# Substitutions in an antibody Fv against a GST N-terminal domain protein

Our target is a GST N-terminal domain-containing protein from the Parcubacteria group. Its site is an exposed strand, flanked by helices and short loops.

Here is the target sequence: MDYKLILYVKTDCPYCEKVRARAGELNITLEERNIAQMEYLDELMERGGKRQVPFLLDEERGVSMYESDDIIQYLEGRTSK

And here is our starting antibody Fv: VH: QVQLVQSGAEVKKPGSSVKVSCKASGGSISPGALSWVRQAPGQGLEWMGWISLVLDKTNYAQKFQGRVIITADESSNTAYMELNSLKSEDTAVYYCAKAEILFFISSGRIRLTPFSIWGQGTMVTVSS VL: DIVLTQTPLSLPVSLGDQASISCRSSQSVLDSDGNIFFHWYLQKPGQSPKLLIYKVSKRASGVPDRFSGSGSGTDFTLKISRVEAEDLGVYFCSQAEPDGAVTFGAGTKLELK

The two are predicted to dock like this:
Amino acid sequence: MDYKLILYVKTDCPYCEKVRARAGELNITLEERNIAQMEYLDELMERGGKRQVPFLLDEERGVSMYESDDIIQYLEGRTSK
Amino acid sequence: QVQLVQSGAEVKKPGSSVKVSCKASGGSISPGALSWVRQAPGQGLEWMGWISLVLDKTNYAQKFQGRVIITADESSNTAYMELNSLKSEDTAVYYCAKAEILFFISSGRIRLTPFSIWGQGTMVTVSS
Amino acid sequence: DIVLTQTPLSLPVSLGDQASISCRSSQSVLDSDGNIFFHWYLQKPGQSPKLLIYKVSKRASGVPDRFSGSGSGTDFTLKISRVEAEDLGVYFCSQAEPDGAVTFGAGTKLELK
């Protein structure tokens, strides 16, 4: 069972799409939060400190990160055998 | 909400070691990072290091490198800080505290969020 | 290695006074995006530190609005608009570093005259 993974994104974001596509390949569900909504921009600034997307928040494990390649590596590590 | 409960006060001789425990209740010890911070009598706060079970990583302040060992045991929900080769200057209250982690895997850069959960502190007295 | 210098180290006040505490970082922590991990803690006598202000200016849960934080670059300030008895104690500034280390200032003791 997937637990909540949050991905902060914006419209027309190629790096966000790269993460989304890889998560789909891994059967990982991401809750996307578009920072066009001020509430989600505020959350991004609170948790990450930079206005930059994509940004992954894994609340259950207490870990967050920027950079699409880092996020992808993290997601791949969650599915390791 | 997670609470951190630490082991009791200790009196130690110079040259010996101390191992302080920090048990989580109401939640897991595993998320984020668990830090140890000490405070000598009448002095400020001094960060010693942290452990993250999620990242399988420890990080020690340069001052304590080689003398401090921070461990955690998920099955007992308890973290430990061992400080070796004790000196009178190591007399302090030792706190455990939890934070979340902002992590950059490719560069290895890590930032801790602020410490929102603290243990009650453990007094360690080093005297002859 | 970042050093945080707090001034004053002792701040005697009367209840109802305004109070201002400064913290200066030895290096600019402002990146190109203007984001920093700079915080304030309050430690009352016999207690563990508690988070008061995070990310320069955001109040932690339950912190009254008489507390405000500000600053940029290397200079940061904590203000209390009207000091109450429950505000007495030692205030520490703190900074999270990119290498995973955490630095604290030496503390400012807010105490009655």

I label antibody residues VH or VL, numbering sequentially along each chain; unlabelled residues are the target's. Nothing here is measured in a lab: both structures and outcomes are computed predictions.

Picture CDR-H3 lying along the target's strand, Gly62 to Tyr66, and pairing with its backbone. On one side sit Arg47 and Gly48, and on the other a helix bearing Asp69, Asp70 and Tyr74. We compare each mutant with the baseline, the best design so far.

## VH Leu55 to Pro, VL Asp33 to Val, VL Phe37 to Asp

We begin at the rim, where VH Leu55 grazes Val63, VL Asp33 grazes Lys50, and VL Phe37 just reaches Gly48.

Together, these substitutions are predicted to impair binding, so we keep the starting design. The mutant cannot be placed reliably, leaving no contacts to explain why.

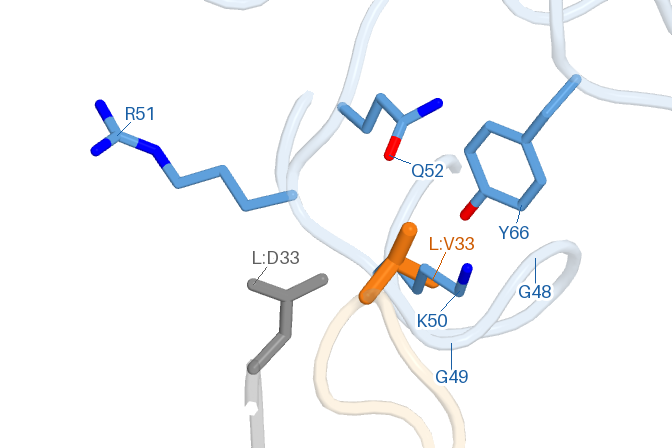
VL Asp33 to Val near Gly49 and Lys50, overlaid on the baseline pose, with the old side chain gray, the new one orange and target residues blue. Here and below, any dashes link polar atoms that lie close in one sampled model; some don't hold up in repeat predictions, and the text doesn't count them.

## VH Leu102 to Phe, VH Ser106 to Arg, VL Asn35 to Leu

In CDR-H3, VH Leu102 rests against Gly48, Phe55, Ser64 and Tyr66, and VH Ser106 hydrogen-bonds to Asp70. In CDR-L1, VL Asn35 touches Gly49.

This combination is expected to help greatly, and all three substitutions enter the baseline. VH Phe102 meets Gly48, Phe55 and Tyr66, VH Arg106 forms salt bridges with Asp69 and Asp70, and VL Leu35 spans Gly49, Lys50 and Tyr66. Aromatic packing, complementary charge and wider nonpolar contact could each contribute, but this mutant cannot separate them.

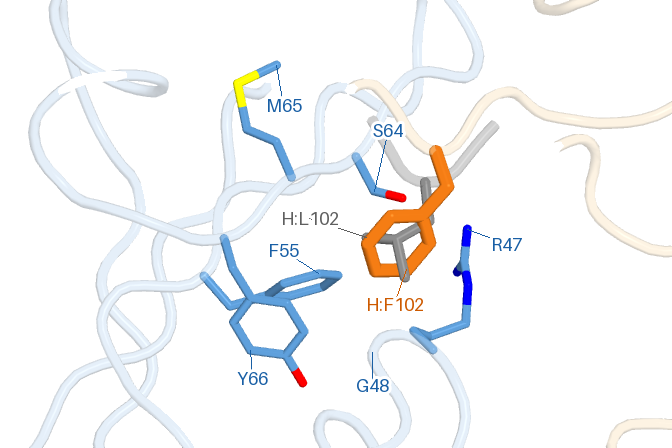
VH Leu102 to Phe beside Gly48, Phe55 and Tyr66.

## VH Glu100 to Leu

Near the start of CDR-H3, VH Glu100 makes a salt bridge with Arg47 and leans on Gly62.

Leucine here is expected to hurt. It still touches Gly62, but cannot pair with the arginine's charge, which is the likely cost. VL Lys55 also loses its hydrogen bond to the Arg47 backbone.

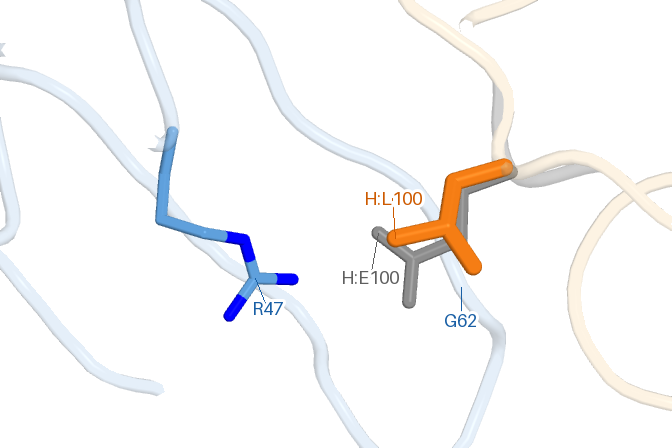
VH Glu100 to Leu with Arg47 and Gly62.

## VH Ile101 to Leu

Next door, VH Ile101 forms backbone hydrogen bonds with Gly62 and Ser64.

The prediction is that leucine impairs binding. Yet those bonds survive, VH Leu101 reaches Val63, and VH Phe103 reaches Tyr74, so the contacts don't explain it. Perhaps isoleucine, which branches close to the backbone, better supports a strand shape.

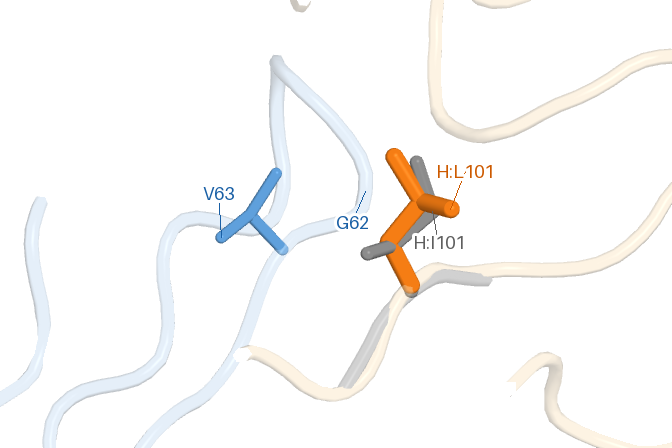
VH Ile101 to Leu alongside Gly62 and Val63.

## VH Pro31 to Leu

Now move to CDR-H1, where VH Pro31 sits against Arg61.

This substitution is predicted to impair binding severely, and no trustworthy pose emerges. Leucine may be too long for this spot, though we have no contacts to confirm that.

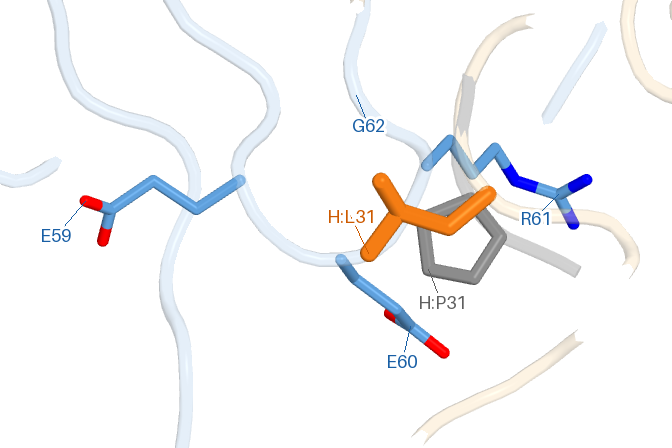
VH Pro31 to Leu near Glu60 and Arg61.

## VH Val54 to Asp

From CDR-H2, VH Val54 touches that same Arg61.

Aspartate is expected to hurt. It stays against the arginine without forming a salt bridge, so we may be paying to pull a charge partly out of water and getting little back.

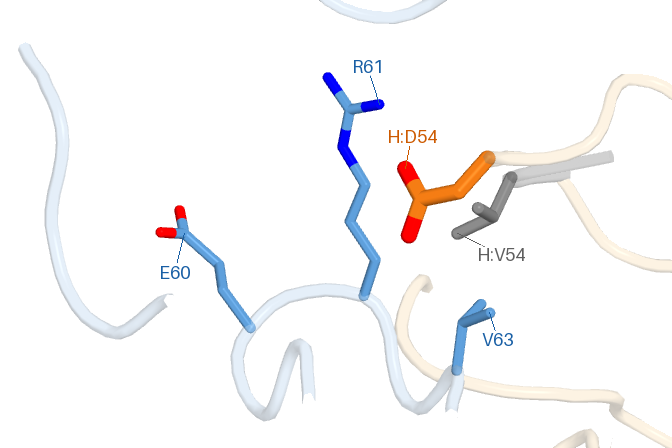
VH Val54 to Asp with Glu60, Arg61 and Val63.

## VH Phe104 to Leu

Back in CDR-H3, VH Phe104 only brushes Asp70.

Putting leucine here is predicted to impair binding. Notice how the loop rearranges: VH Leu104 contacts Val63, Met65 and Tyr74 and bonds to the Ser64 backbone, while VH Phe102 takes over the Gly62 bond from VH Ile101. VH Glu100 loses its salt bridge. The phenylalanine may therefore help hold the loop in register, meaning which residue faces which.

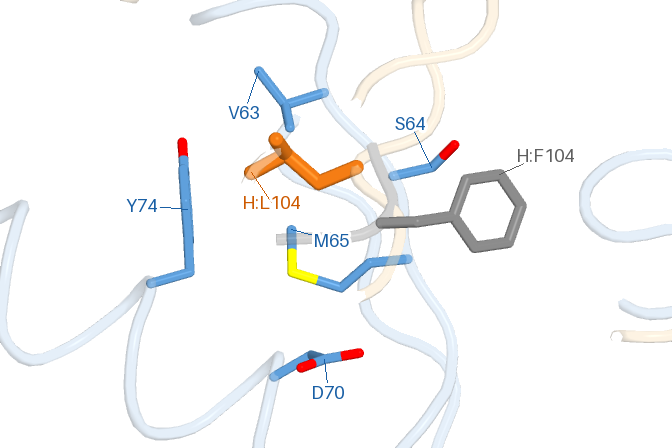
VH Phe104 to Leu among Val63, Ser64, Met65, Asp70 and Tyr74.

## VH Val54 to Tyr, VH Phe102 to Tyr, VH Arg106 to Ser

In the baseline, VH Val54 meets Arg61, VH Phe102 lies against Gly48, Phe55 and Tyr66, and VH Arg106 pairs with Asp69 and Asp70.

Changing all three is expected to hurt badly. There is no dependable pose to inspect; added bulk and lost charge are both plausible causes.

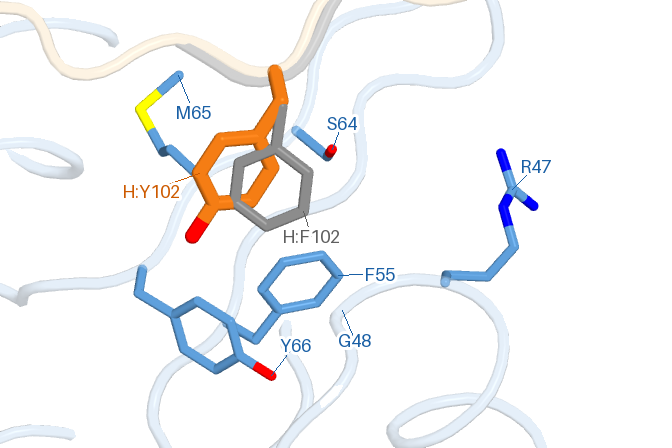
VH Phe102 to Tyr near Gly48, Phe55 and Tyr66.

## VH Ile101 to Val, VH Phe104 to Leu, VL Leu35 to Val

Recall that VH Ile101 bonds to Gly62 and Ser64, VH Phe104 skims Asp70, and VL Leu35 covers Gly49, Lys50 and Tyr66.

These smaller side chains are predicted to impair binding sharply. VH Val101 touches Gly62 and Val63, but the backbone pairing passes to VH Phe102 and VH Leu104. The Arg47 salt bridge disappears, and VL Val35 retains only Gly49. This resembles the slip seen with VH Leu104 alone, and the other substitutions may add to the damage.

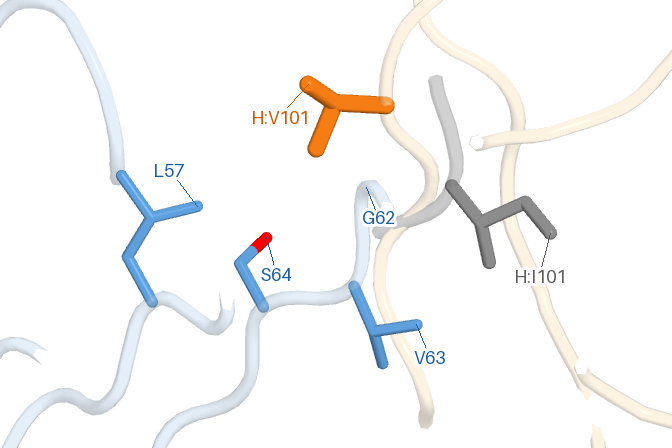
VH Ile101 to Val by Gly62, Val63 and Ser64, with the baseline overlaid on the mutant's pose.

## VH Ile105 to Leu

VH Ile105 nestles among Met65, Asp70, Gln73 and Tyr74, and its backbone hydrogen-bonds to Asp70.

Simply moving the side chain's branch is expected to hurt a great deal, and the antibody has no reliable placement. Since both residues are similarly hydrophobic, I would infer that shape matters here.

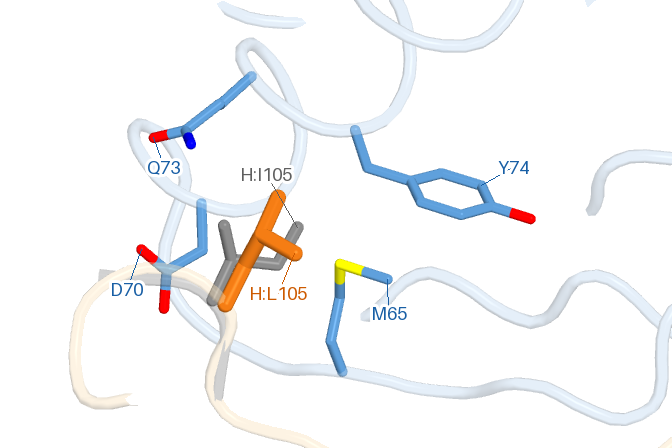
VH Ile105 to Leu with Met65, Asp70, Gln73 and Tyr74.

## VH Ile101 to Glu, VH Phe102 to Val, VL Leu35 to Ile

Here VH Ile101 pairs with the target's strand, VH Phe102 occupies the Phe55 and Tyr66 patch, and VL Leu35 touches Gly49, Lys50 and Tyr66.

The set is predicted to impair binding. The pose shifts, and residues inherit their neighbors' jobs: VH Glu101 takes Arg47, VH Val102 takes the backbone pairing, and VH Phe103 takes the aromatic patch. VL Ile35 keeps only Gly49. This alternative register apparently fits less well, though we cannot blame one substitution.

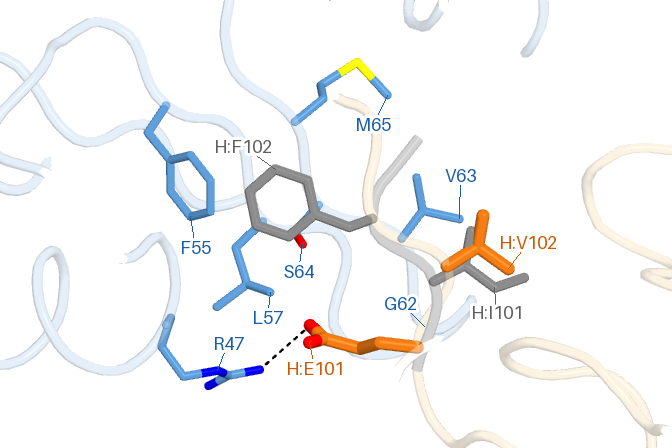
VH Phe102 to Val and VH Ile101 to Glu near Arg47, Phe55, Gly62 and Ser64.

## VH Arg106 to Asn

VH Arg106 lies across Asp69 and Asp70, making salt bridges with both.

Asparagine is expected to hurt substantially. It hydrogen-bonds to Asp70, but the salt bridges are gone, and VH Ile105 loses Met65. With this position isolated, we can infer that the acidic patch favors a long, positive side chain.

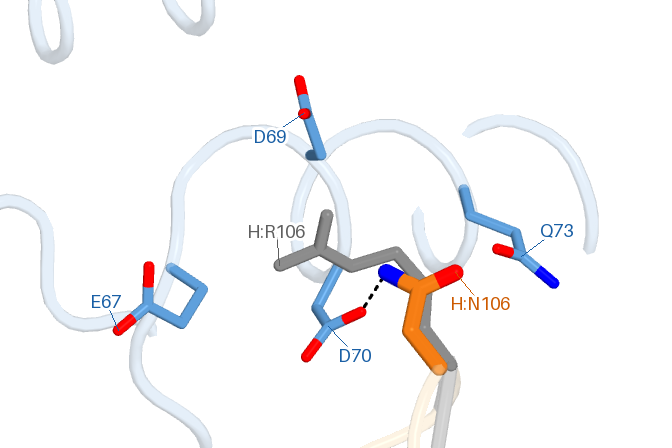
VH Arg106 to Asn beside Asp69 and Asp70.

## VH Phe103 to Leu

In the middle of CDR-H3, VH Phe103 contacts Val63 and Met65 and shares a backbone hydrogen bond with Ser64.

Leucine is predicted to improve binding markedly, and it joins the baseline. It preserves those contacts and adds Tyr74, although VH Ile105 loses Met65. The smaller side chain probably settles into this hydrophobic patch more comfortably than a flat ring.

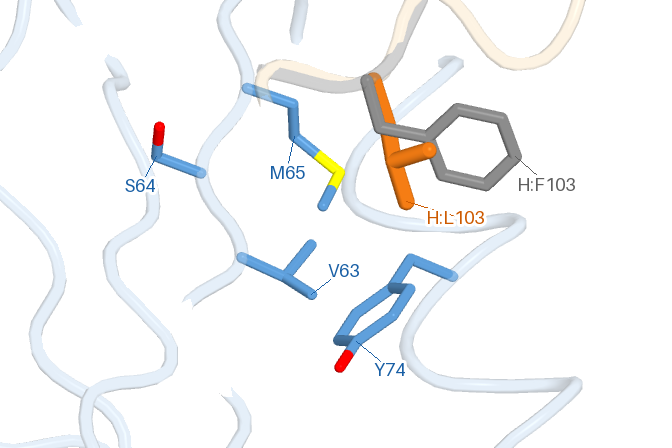
VH Phe103 to Leu among Val63, Ser64, Met65 and Tyr74.

## VH Pro31 to Val

In our updated baseline, VH Pro31 rests on Glu60 and Arg61.

Valine is predicted to leave binding about the same, so proline stays. The valine makes only glancing contact from Glu59 to Gly62. Given the leucine result, compactness may matter more here than the proline ring itself.

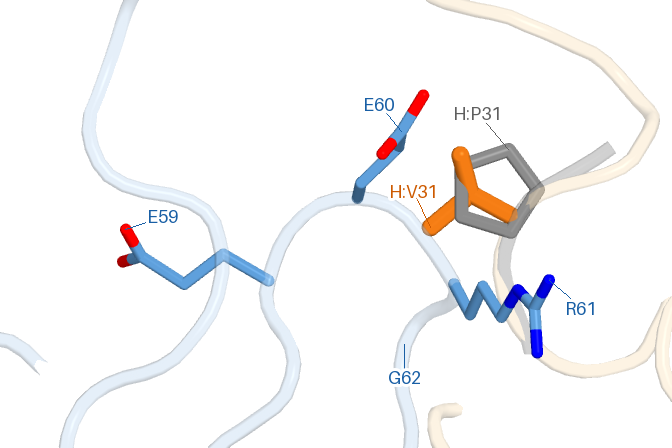
VH Pro31 to Val near Glu59, Glu60, Arg61 and Gly62.

## VH Pro31 to Lys, VH Gly32 to Asn, VH Glu100 to Asn

VH Pro31 touches Glu60 and Arg61, VH Gly32 bonds backbone to backbone with Arg61, and VH Glu100 pairs with Arg47.

This mutant's substitutions are expected to hurt severely. VH Lys31 touches Glu60 and gains a backbone bond to Gly62, but VH Asn32 loses the Arg61 bond and VH Asn100 loses the salt bridge. Those losses likely outweigh the gain, in shares we cannot assign.

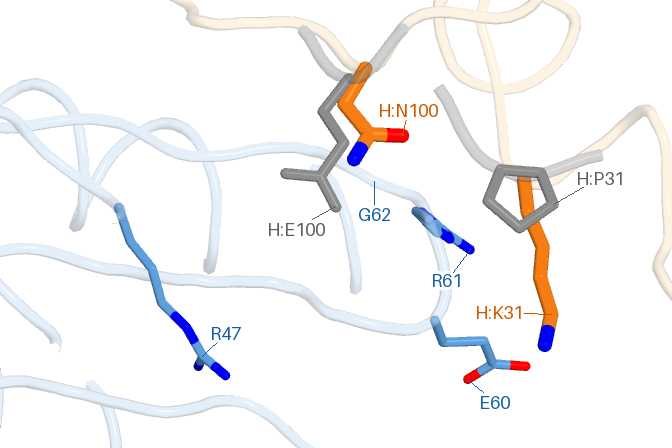
VH Pro31 to Lys and VH Glu100 to Asn with Arg47, Glu60, Arg61 and Gly62.

## What this target wants

Our best design carries VH Leu102 to Phe, VH Phe103 to Leu, VH Ser106 to Arg and VL Asn35 to Leu. Its interface is confidently modelled, and it is predicted to bind far better than the start.

Here is its sequence: VH: QVQLVQSGAEVKKPGSSVKVSCKASGGSISPGALSWVRQAPGQGLEWMGWISLVLDKTNYAQKFQGRVIITADESSNTAYMELNSLKSEDTAVYYCAKAEIFLFIRSGRIRLTPFSIWGQGTMVTVSS VL: DIVLTQTPLSLPVSLGDQASISCRSSQSVLDSDGLIFFHWYLQKPGQSPKLLIYKVSKRASGVPDRFSGSGSGTDFTLKISRVEAEDLGVYFCSQAEPDGAVTFGAGTKLELK

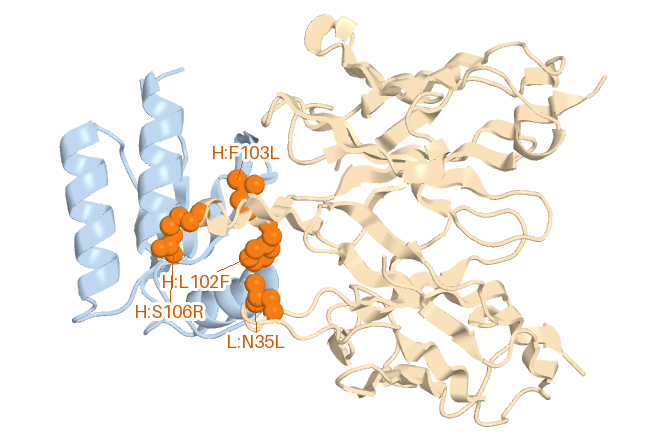
The whole final complex, with the target pale blue, the antibody pale orange and side chains that differ from the start as orange spheres.

The predictions favor a CDR-H3 paired with the target's strand and held by complementary charges at both ends: VH Glu100 for Arg47, and VH Arg106 for Asp69 and Asp70. Between them, they favor isoleucine at VH 101 and 105, leucine at VH 103 against Val63, Met65 and Tyr74, and phenylalanine at VH 104, seemingly to preserve the register. VH Phe102 and VL Leu35 cover the surface around Tyr66, although neither is tested alone.

Near Arg61, the predictions favor a compact residue at VH 31 and valine over aspartate at VH 54. They argue against removing the salt bridges, shifting the loop's register, or treating leucine and isoleucine as interchangeable.